Mutating a nanobody against MsrA

The target was the bacterial peptide methionine sulfoxide reductase MsrA: MAQKELIVGGGCFWCTEAVFELLRGVSDVESGYANGDVPNPDYRMICGGDTGYAEVIRITYDDEIIDLDTLFDVFFATHNPTTLNRQGADEGTQYRSCICYEDEGTLKAAKRAIERAQADYNDPIVTTLEPLRNYYPAEDYHQDYYRQNPMQGYCNAVIPPKIVKLIEKFSDKVT

The starting nanobody, numbered sequentially rather than by an antibody scheme, was: DVQLVESGGGLVQPGGSLRLSCAASESIFSYSFMAWYRQGPGEQRELVAVILPDGYTYYADSVKGRFTISRDNAKNMVYLLMSNLRPEDTAVYYCNRLGYRPWGQGTQVTVSS

Co-folded model of the target and the binder:
Amino acid sequence: MAQKELIVGGGCFWCTEAVFELLRGVSDVESGYANGDVPNPDYRMICGGDTGYAEVIRITYDDEIIDLDTLFDVFFATHNPTTLNRQGADEGTQYRSCICYEDEGTLKAAKRAIERAQADYNDPIVTTLEPLRNYYPAEDYHQDYYRQNPMQGYCNAVIPPKIVKLIEKFSDKVT
Amino acid sequence: DVQLVESGGGLVQPGGSLRLSCAASESIFSYSFMAWYRQGPGEQRELVAVILPDGYTYYADSVKGRFTISRDNAKNMVYLLMSNLRPEDTAVYYCNRLGYRPWGQGTQVTVSS
């Protein structure tokens, strides 16, 4: 029972991937699309904002090394969960803060995590708690994007502050 | 892939100093978060210090005030200046891009009286 999966969306999946791939106990982070209305989506279709898909990551982790509560605490600390269908300058339902759950235990842990995180935010957390309906991996060039493209302008502007927050708050979880 | 070679370790007495060096071979060094880690006998590898491209630094509480991380982007080098060394600093020290999985051989630091 060592390996588990968690699917979350916190805006642009390049940003979310960059944070979670630094965690001890996380063995894989895959960028993808979840809970939309068309089969076999690609990035161009998602960018239209009308497919229902969220940009998400699928986190594979060892629950003997890192637990679900820690993953959620990292999630809420490293993006803004209070802006409906938006993350910074990225507007659209594909950028929504969301947790796509597959079981009741995950749903309950997510609700507790929202209660913990709300103390850090003046505005209400608007993260959607969604039953996972479908999931498609994003195209290969999206995977590991920040690690491969650290010089890219959007990445340089948006991702470093998130990583600094991760290091400062969760240094014992960083690998 | 980035090749990272650690050097500068050795045997020192408590209170002594060492300067570790890390040579990187890749052009993306100037955009990378660079870090020093250490792993003591029977322990898991722990993050010691991080330096960002813009010079921001982070230190673990156990080394804050005693260790200084620095970088030279022109030479693709990262350094760890270790001062006032203690026996608990004994470890293999590794340099890497933050979160990058492949590890080098590291450099052994032994603090013993």

All structures and binding effects described here were computed, not measured in a laboratory.

The Y58S variant was dropped, as it was predicted to bind worse than the starting design. In the binder's CDR2, Tyr58 had rested against target Ile167, Glu168 and Ser171 and hydrogen-bonded to Ser171. Serine only grazed Ile167, probably being too short to cover this stretch of helix.

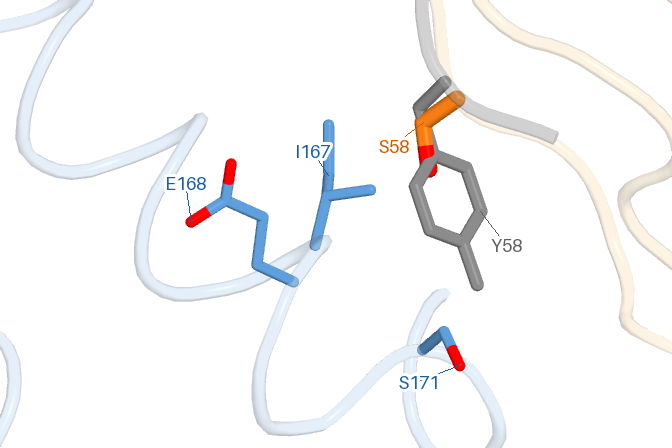
Y58S beside target Ile167, Glu168 and Ser171, with the old side chain in gray, the new one in orange and target residues in blue. Dashes in these pictures mark polar contacts in a single prediction; a bond that most other predictions lack is treated as absent in the text.

P53N was tried next, and modelled binding rose. Pro53, in CDR2, had made no stable contact, and asparagine only brushed target Met151. Elsewhere, binder Phe33 gained packing against target Val164 and Ile167, and binder Tyr56 against Glu168, although binder Tyr31 and Leu47 lost contacts. Replacing the rigid proline may have let neighboring residues settle onto the helix. This design became the current lead.

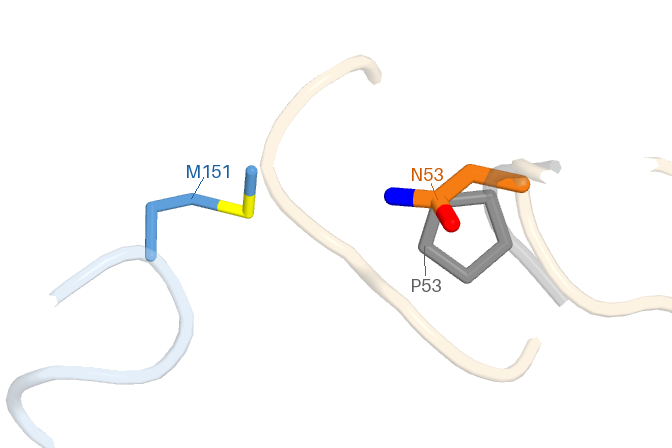
P53N beside target Met151.

L98F made the nanobody a far worse binder in the prediction. Leu98 of CDR3 had nestled against target Leu22 and Ile167. Phenylalanine kept both and reached Ile163, but binder Gly99 lost its backbone hydrogen bond to target Thr175, and binder Tyr56 its packing with Glu168. The larger ring may have displaced the loop, so an added contact need not mean a better fit.

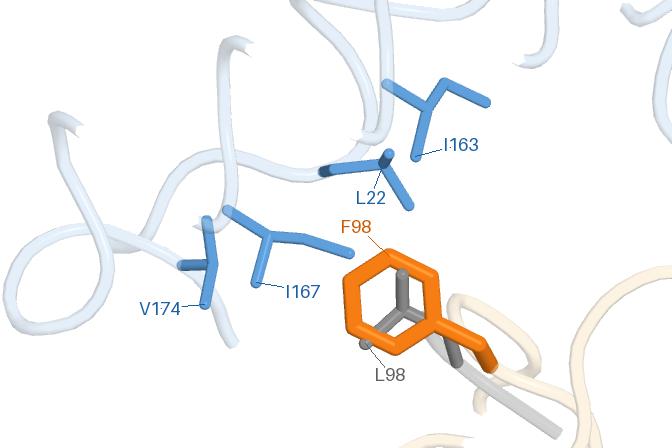
L98F among target Leu22, Ile163, Ile167 and Val174.

When L52F+Y56I was evaluated, the result was a much looser predicted binder than the current lead. In CDR2, Leu52 had lightly touched target Pro160, while Tyr56 had lain against Val164 and Glu168 and hydrogen-bonded to the latter. The variant could not be placed reliably on the target, so its contacts offered no explanation, and neither mutation could be singled out.

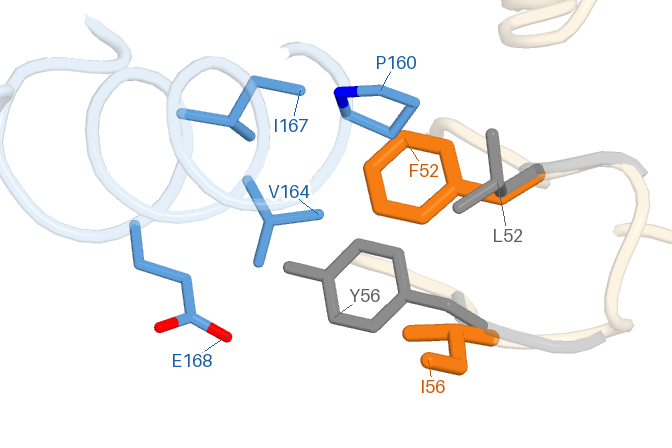
L52F+Y56I laid onto the earlier design's pose, with target Pro160, Val164, Ile167 and Glu168.

The Y56M+Y100T variant was discarded, with far worse computed binding and no dependable bound structure. Methionine removed the ring and hydroxyl that binder Tyr56 had presented to target Val164 and Glu168. Tyr100 in CDR3 had held no consistent contact, which made position 56 the likelier cause, though the pairing left this unproven.

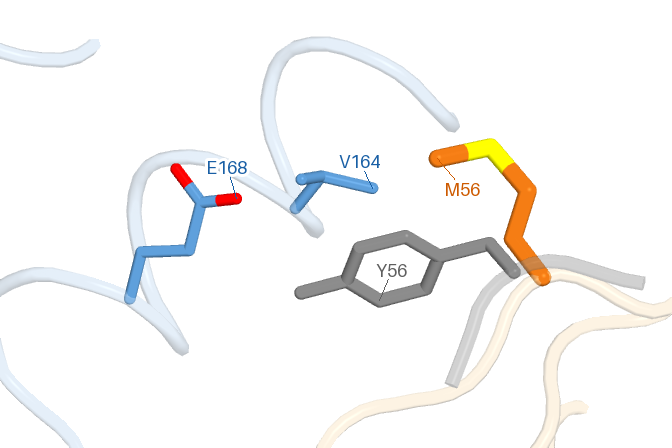
Y56M beside target Val164 and Glu168.

With F33P+L98F, modelled binding fell sharply, and the binder's position became uncertain. Phe33 in CDR1 had covered a hydrophobic patch formed by target Pro160, Ile163, Val164 and Ile167. Proline has much less reach and constrains the backbone, but L98F had already been very costly alone, so the share due to F33P was unknown.

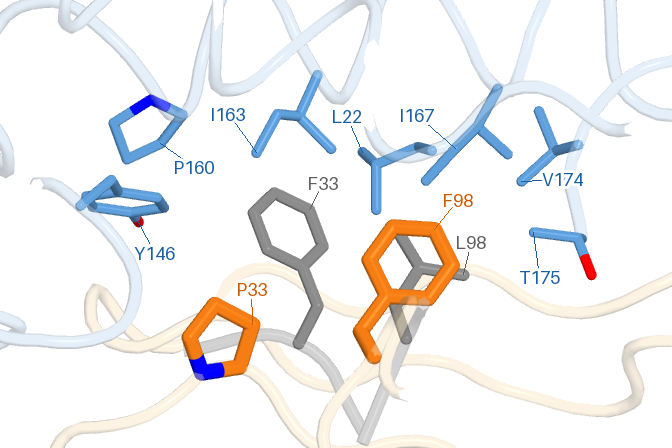
F33P+L98F with target Leu22, Tyr146, Pro160, Ile163, Ile167, Val174 and Thr175.

Y56T left the nanobody with weaker predicted binding. Threonine kept none of the tyrosine's hold on target Val164 and Glu168. Nearby, binder Phe33 lost Val164, and binder Tyr58 lost its hydrogen bond to Ser171 while gaining packing against Glu168. A hydroxyl on so short a side chain apparently could not reach the helix.

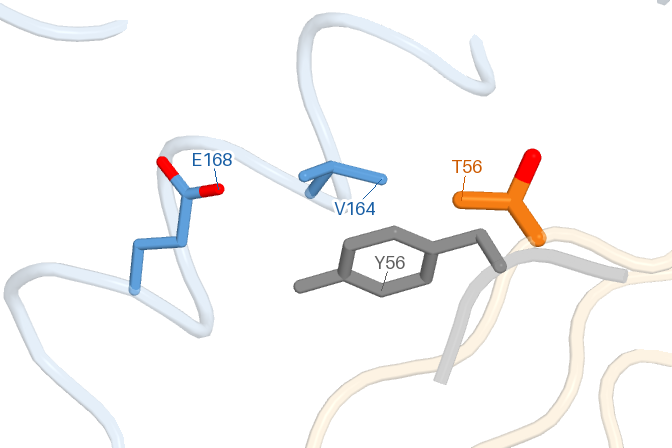
Y56T beside target Val164 and Glu168.

The next design carried Y56D and was computed to bind more loosely than the current lead. Aspartate likewise gave up the packing and hydrogen bond of binder Tyr56, this time with no changes elsewhere. Its negative charge may also have suited target Glu168 poorly, but the neutral threonine suggested that losing the ring's reach was enough.

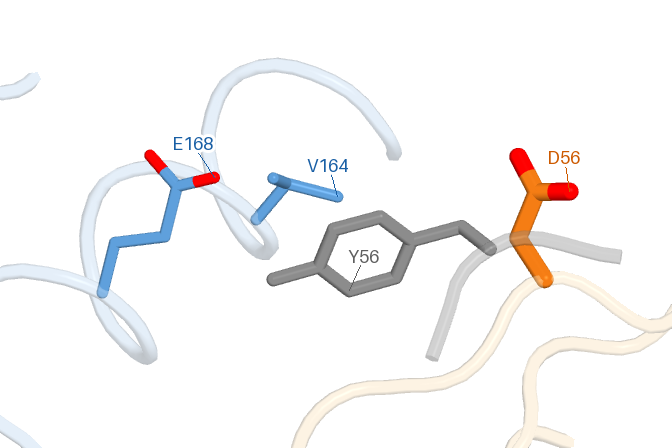
Y56D beside target Val164 and Glu168.

The S32G+Y100R variant was set aside, being expected to bind far worse. Ser32 in CDR1 had hydrogen-bonded to target Tyr146, whereas binder Tyr100 had lacked a steady partner. Glycine removed a hydroxyl and added flexibility, and arginine added a positive charge to CDR3. No trustworthy complex emerged to show which mattered.

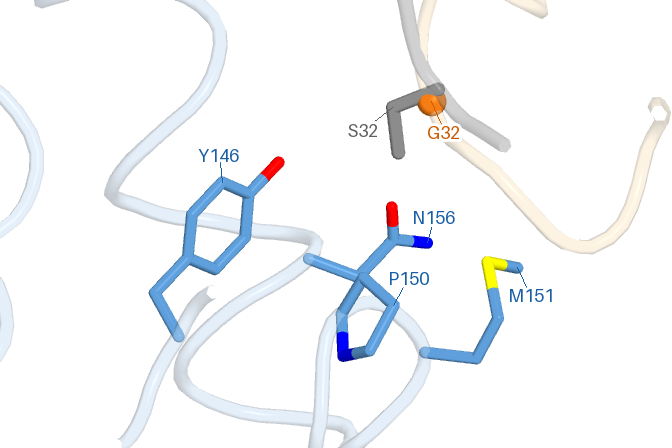
S32G laid onto the earlier design's pose, with target Tyr146, Pro150, Met151 and Asn156.

Y56L was tried, and predicted binding dropped steeply. Leucine failed to hold target Val164 and Glu168, and the whole binder shifted. Its Ile28 and Tyr31 now met target Met151 and its Leu47 met Val174, but its Gln44 left Arg24 and its Gly99 lost the backbone bond to Thr175. Hydrophobicity alone did not seem to replace a long, flat ring at position 56.

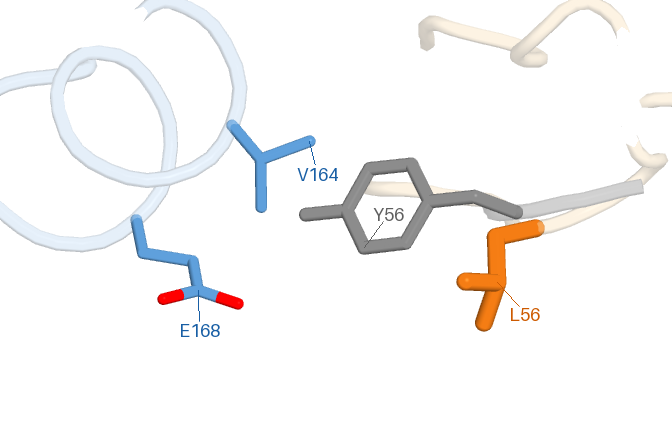
Y56L beside target Val164 and Glu168.

Y58W made the nanobody bind better in the model. Tyrosine had contacted target Ile167 and Ser171, with a hydrogen bond to Ser171. Tryptophan gave up that bond but spread across Ile167, Glu168 and Ser171. Binder Leu47 also regained target Val174, while binder Tyr56 lost some packing against Glu168. Together with Y58S, this suggested that aromatic surface mattered more here than a hydroxyl. Y58W joined P53N in the current lead.

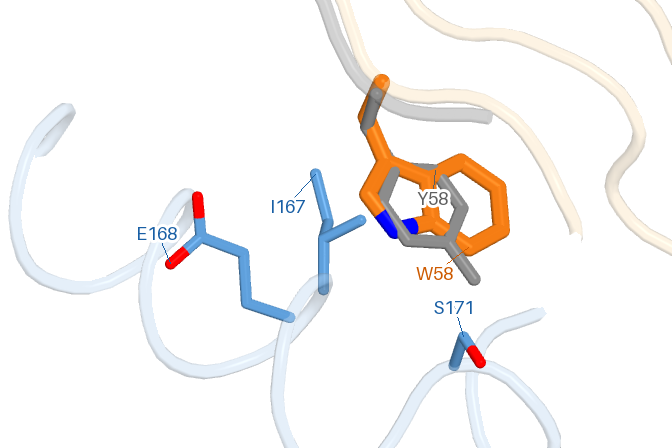
Y58W beside target Ile167, Glu168 and Ser171.

Evaluation of S32F+L52S gave a tighter predicted binder than the current lead. Binder position 32 traded its hydrogen bond to target Tyr146 for packing against Pro150, a plausible gain because aromatic rings stack well on proline. Ser52 lost the leucine's faint contact with target Pro160. Binder Ile28 and Tyr31 also closed onto Pro150, and Tyr31 onto Met151, while binder Arg45 lost a backbone hydrogen bond to target Arg24. CDR1 seemed to grip this target loop more fully, although neither mutation was tested alone. Both were carried forward.

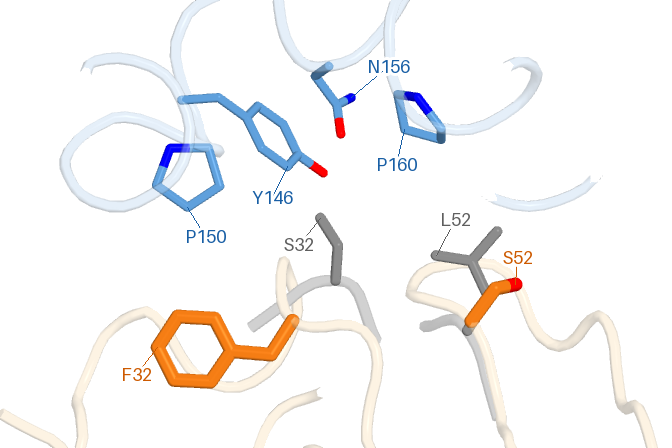
S32F+L52S with target Tyr146, Pro150, Asn156 and Pro160.

The Y56L+G99E variant was rejected, its computed binding being far worse and its placement unresolved. Binder Gly99 had sat just within reach of target Leu22, Arg147 and Thr175, where glutamate may have lacked room. However, Y56L again removed the ring facing Val164 and Glu168, and it had caused a large loss alone, so the effect of G99E remained open.

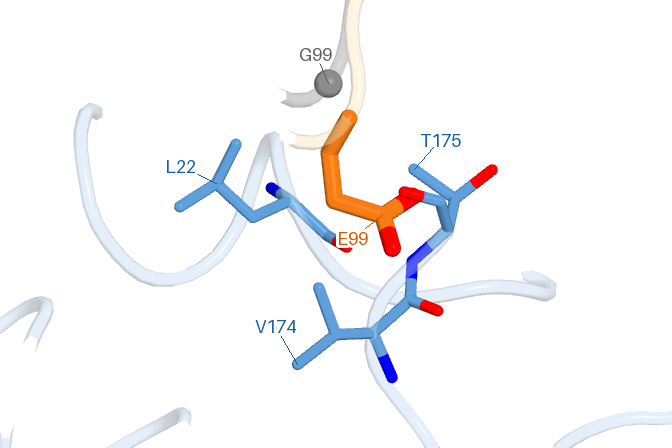
G99E laid onto the earlier design's pose, with target Leu22, Val174 and Thr175.

With Y56F+R101K, modelled binding held about steady, and the current lead was retained. Binder Phe56 still lay against target Val164 and Glu168, without the hydrogen bond. In CDR3, Lys101 lost the arginine's bond to the backbone of target Ser27, while Leu98 gained a backbone hydrogen bond to target Arg147. The ring therefore appeared to be the important part of Tyr56, though the two mutations could have offset each other.

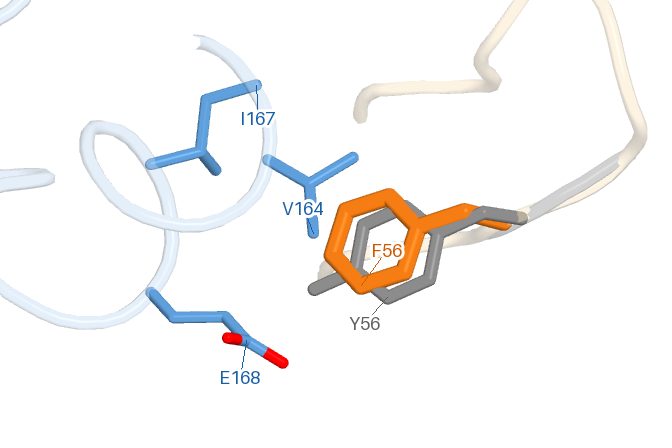
Y56F beside target Val164, Ile167 and Glu168.

I28T+F33V made predicted binding much weaker. In CDR1, Ile28 had contacted target Pro150, and threonine met Met151 instead. Val33 only skimmed Pro160, leaving the rest of the phenylalanine's hydrophobic patch uncovered. Binder Val50 also lost target Ile167, and binder Asn53 lost a hydrogen bond that it made to Asn156 in the current lead. The missing ring was the likelier cause, but it was not isolated.

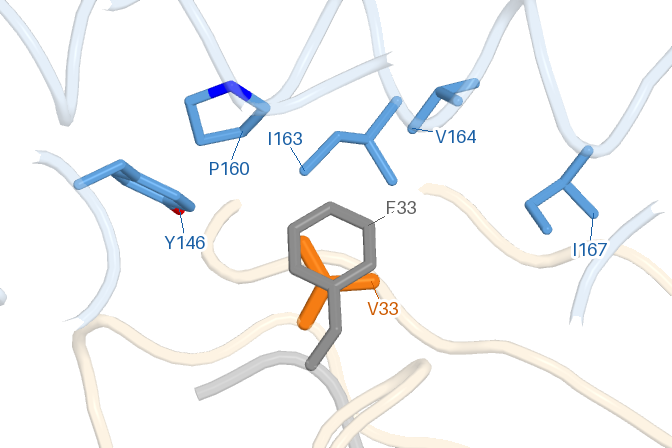
F33V with target Tyr146, Pro160, Ile163, Val164 and Ile167.

The best design overall was S32F+L52S+P53N+Y58W, which had a confidently modelled interface and was predicted to bind far better than the start: DVQLVESGGGLVQPGGSLRLSCAASESIFSYFFMAWYRQGPGEQRELVAVISNDGYTWYADSVKGRFTISRDNAKNMVYLLMSNLRPEDTAVYYCNRLGYRPWGQGTQVTVSS

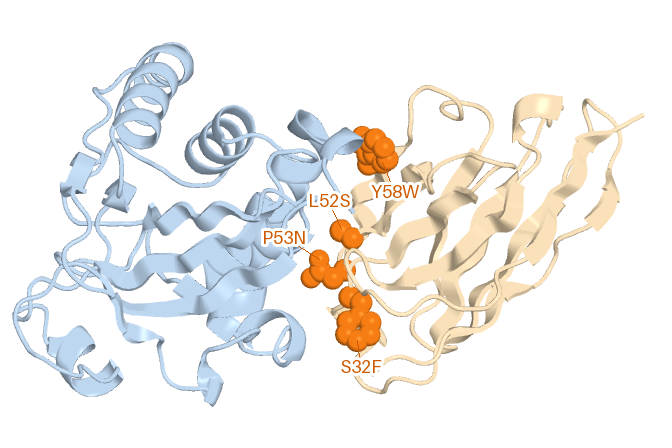
The final complex, with the target in pale blue, the binder in pale orange and the side chains that differ from the start as orange spheres.

Taken together, the predictions favored aromatic side chains along the helical target surface from Pro160 to Ser171: phenylalanine at binder position 33, tyrosine (or probably phenylalanine) at 56 and tryptophan at 58. They favored a hydrophobic CDR1 cluster of Ile28, Tyr31 and Phe32 around target Pro150, accompanied by a small Ser52, and a polar Asn53 able to bond to target Asn156. At binder position 98, leucine suited target Leu22 and Ile167 much better than the bulkier phenylalanine. Binder Tyr37, Arg97 and Arg101 added hydrogen bonds to the target backbone, though none was tested alone. The clearest things to avoid were a non-aromatic residue at 56, a small one at 58 and extra bulk at 98, with less direct evidence against removing the ring at 33.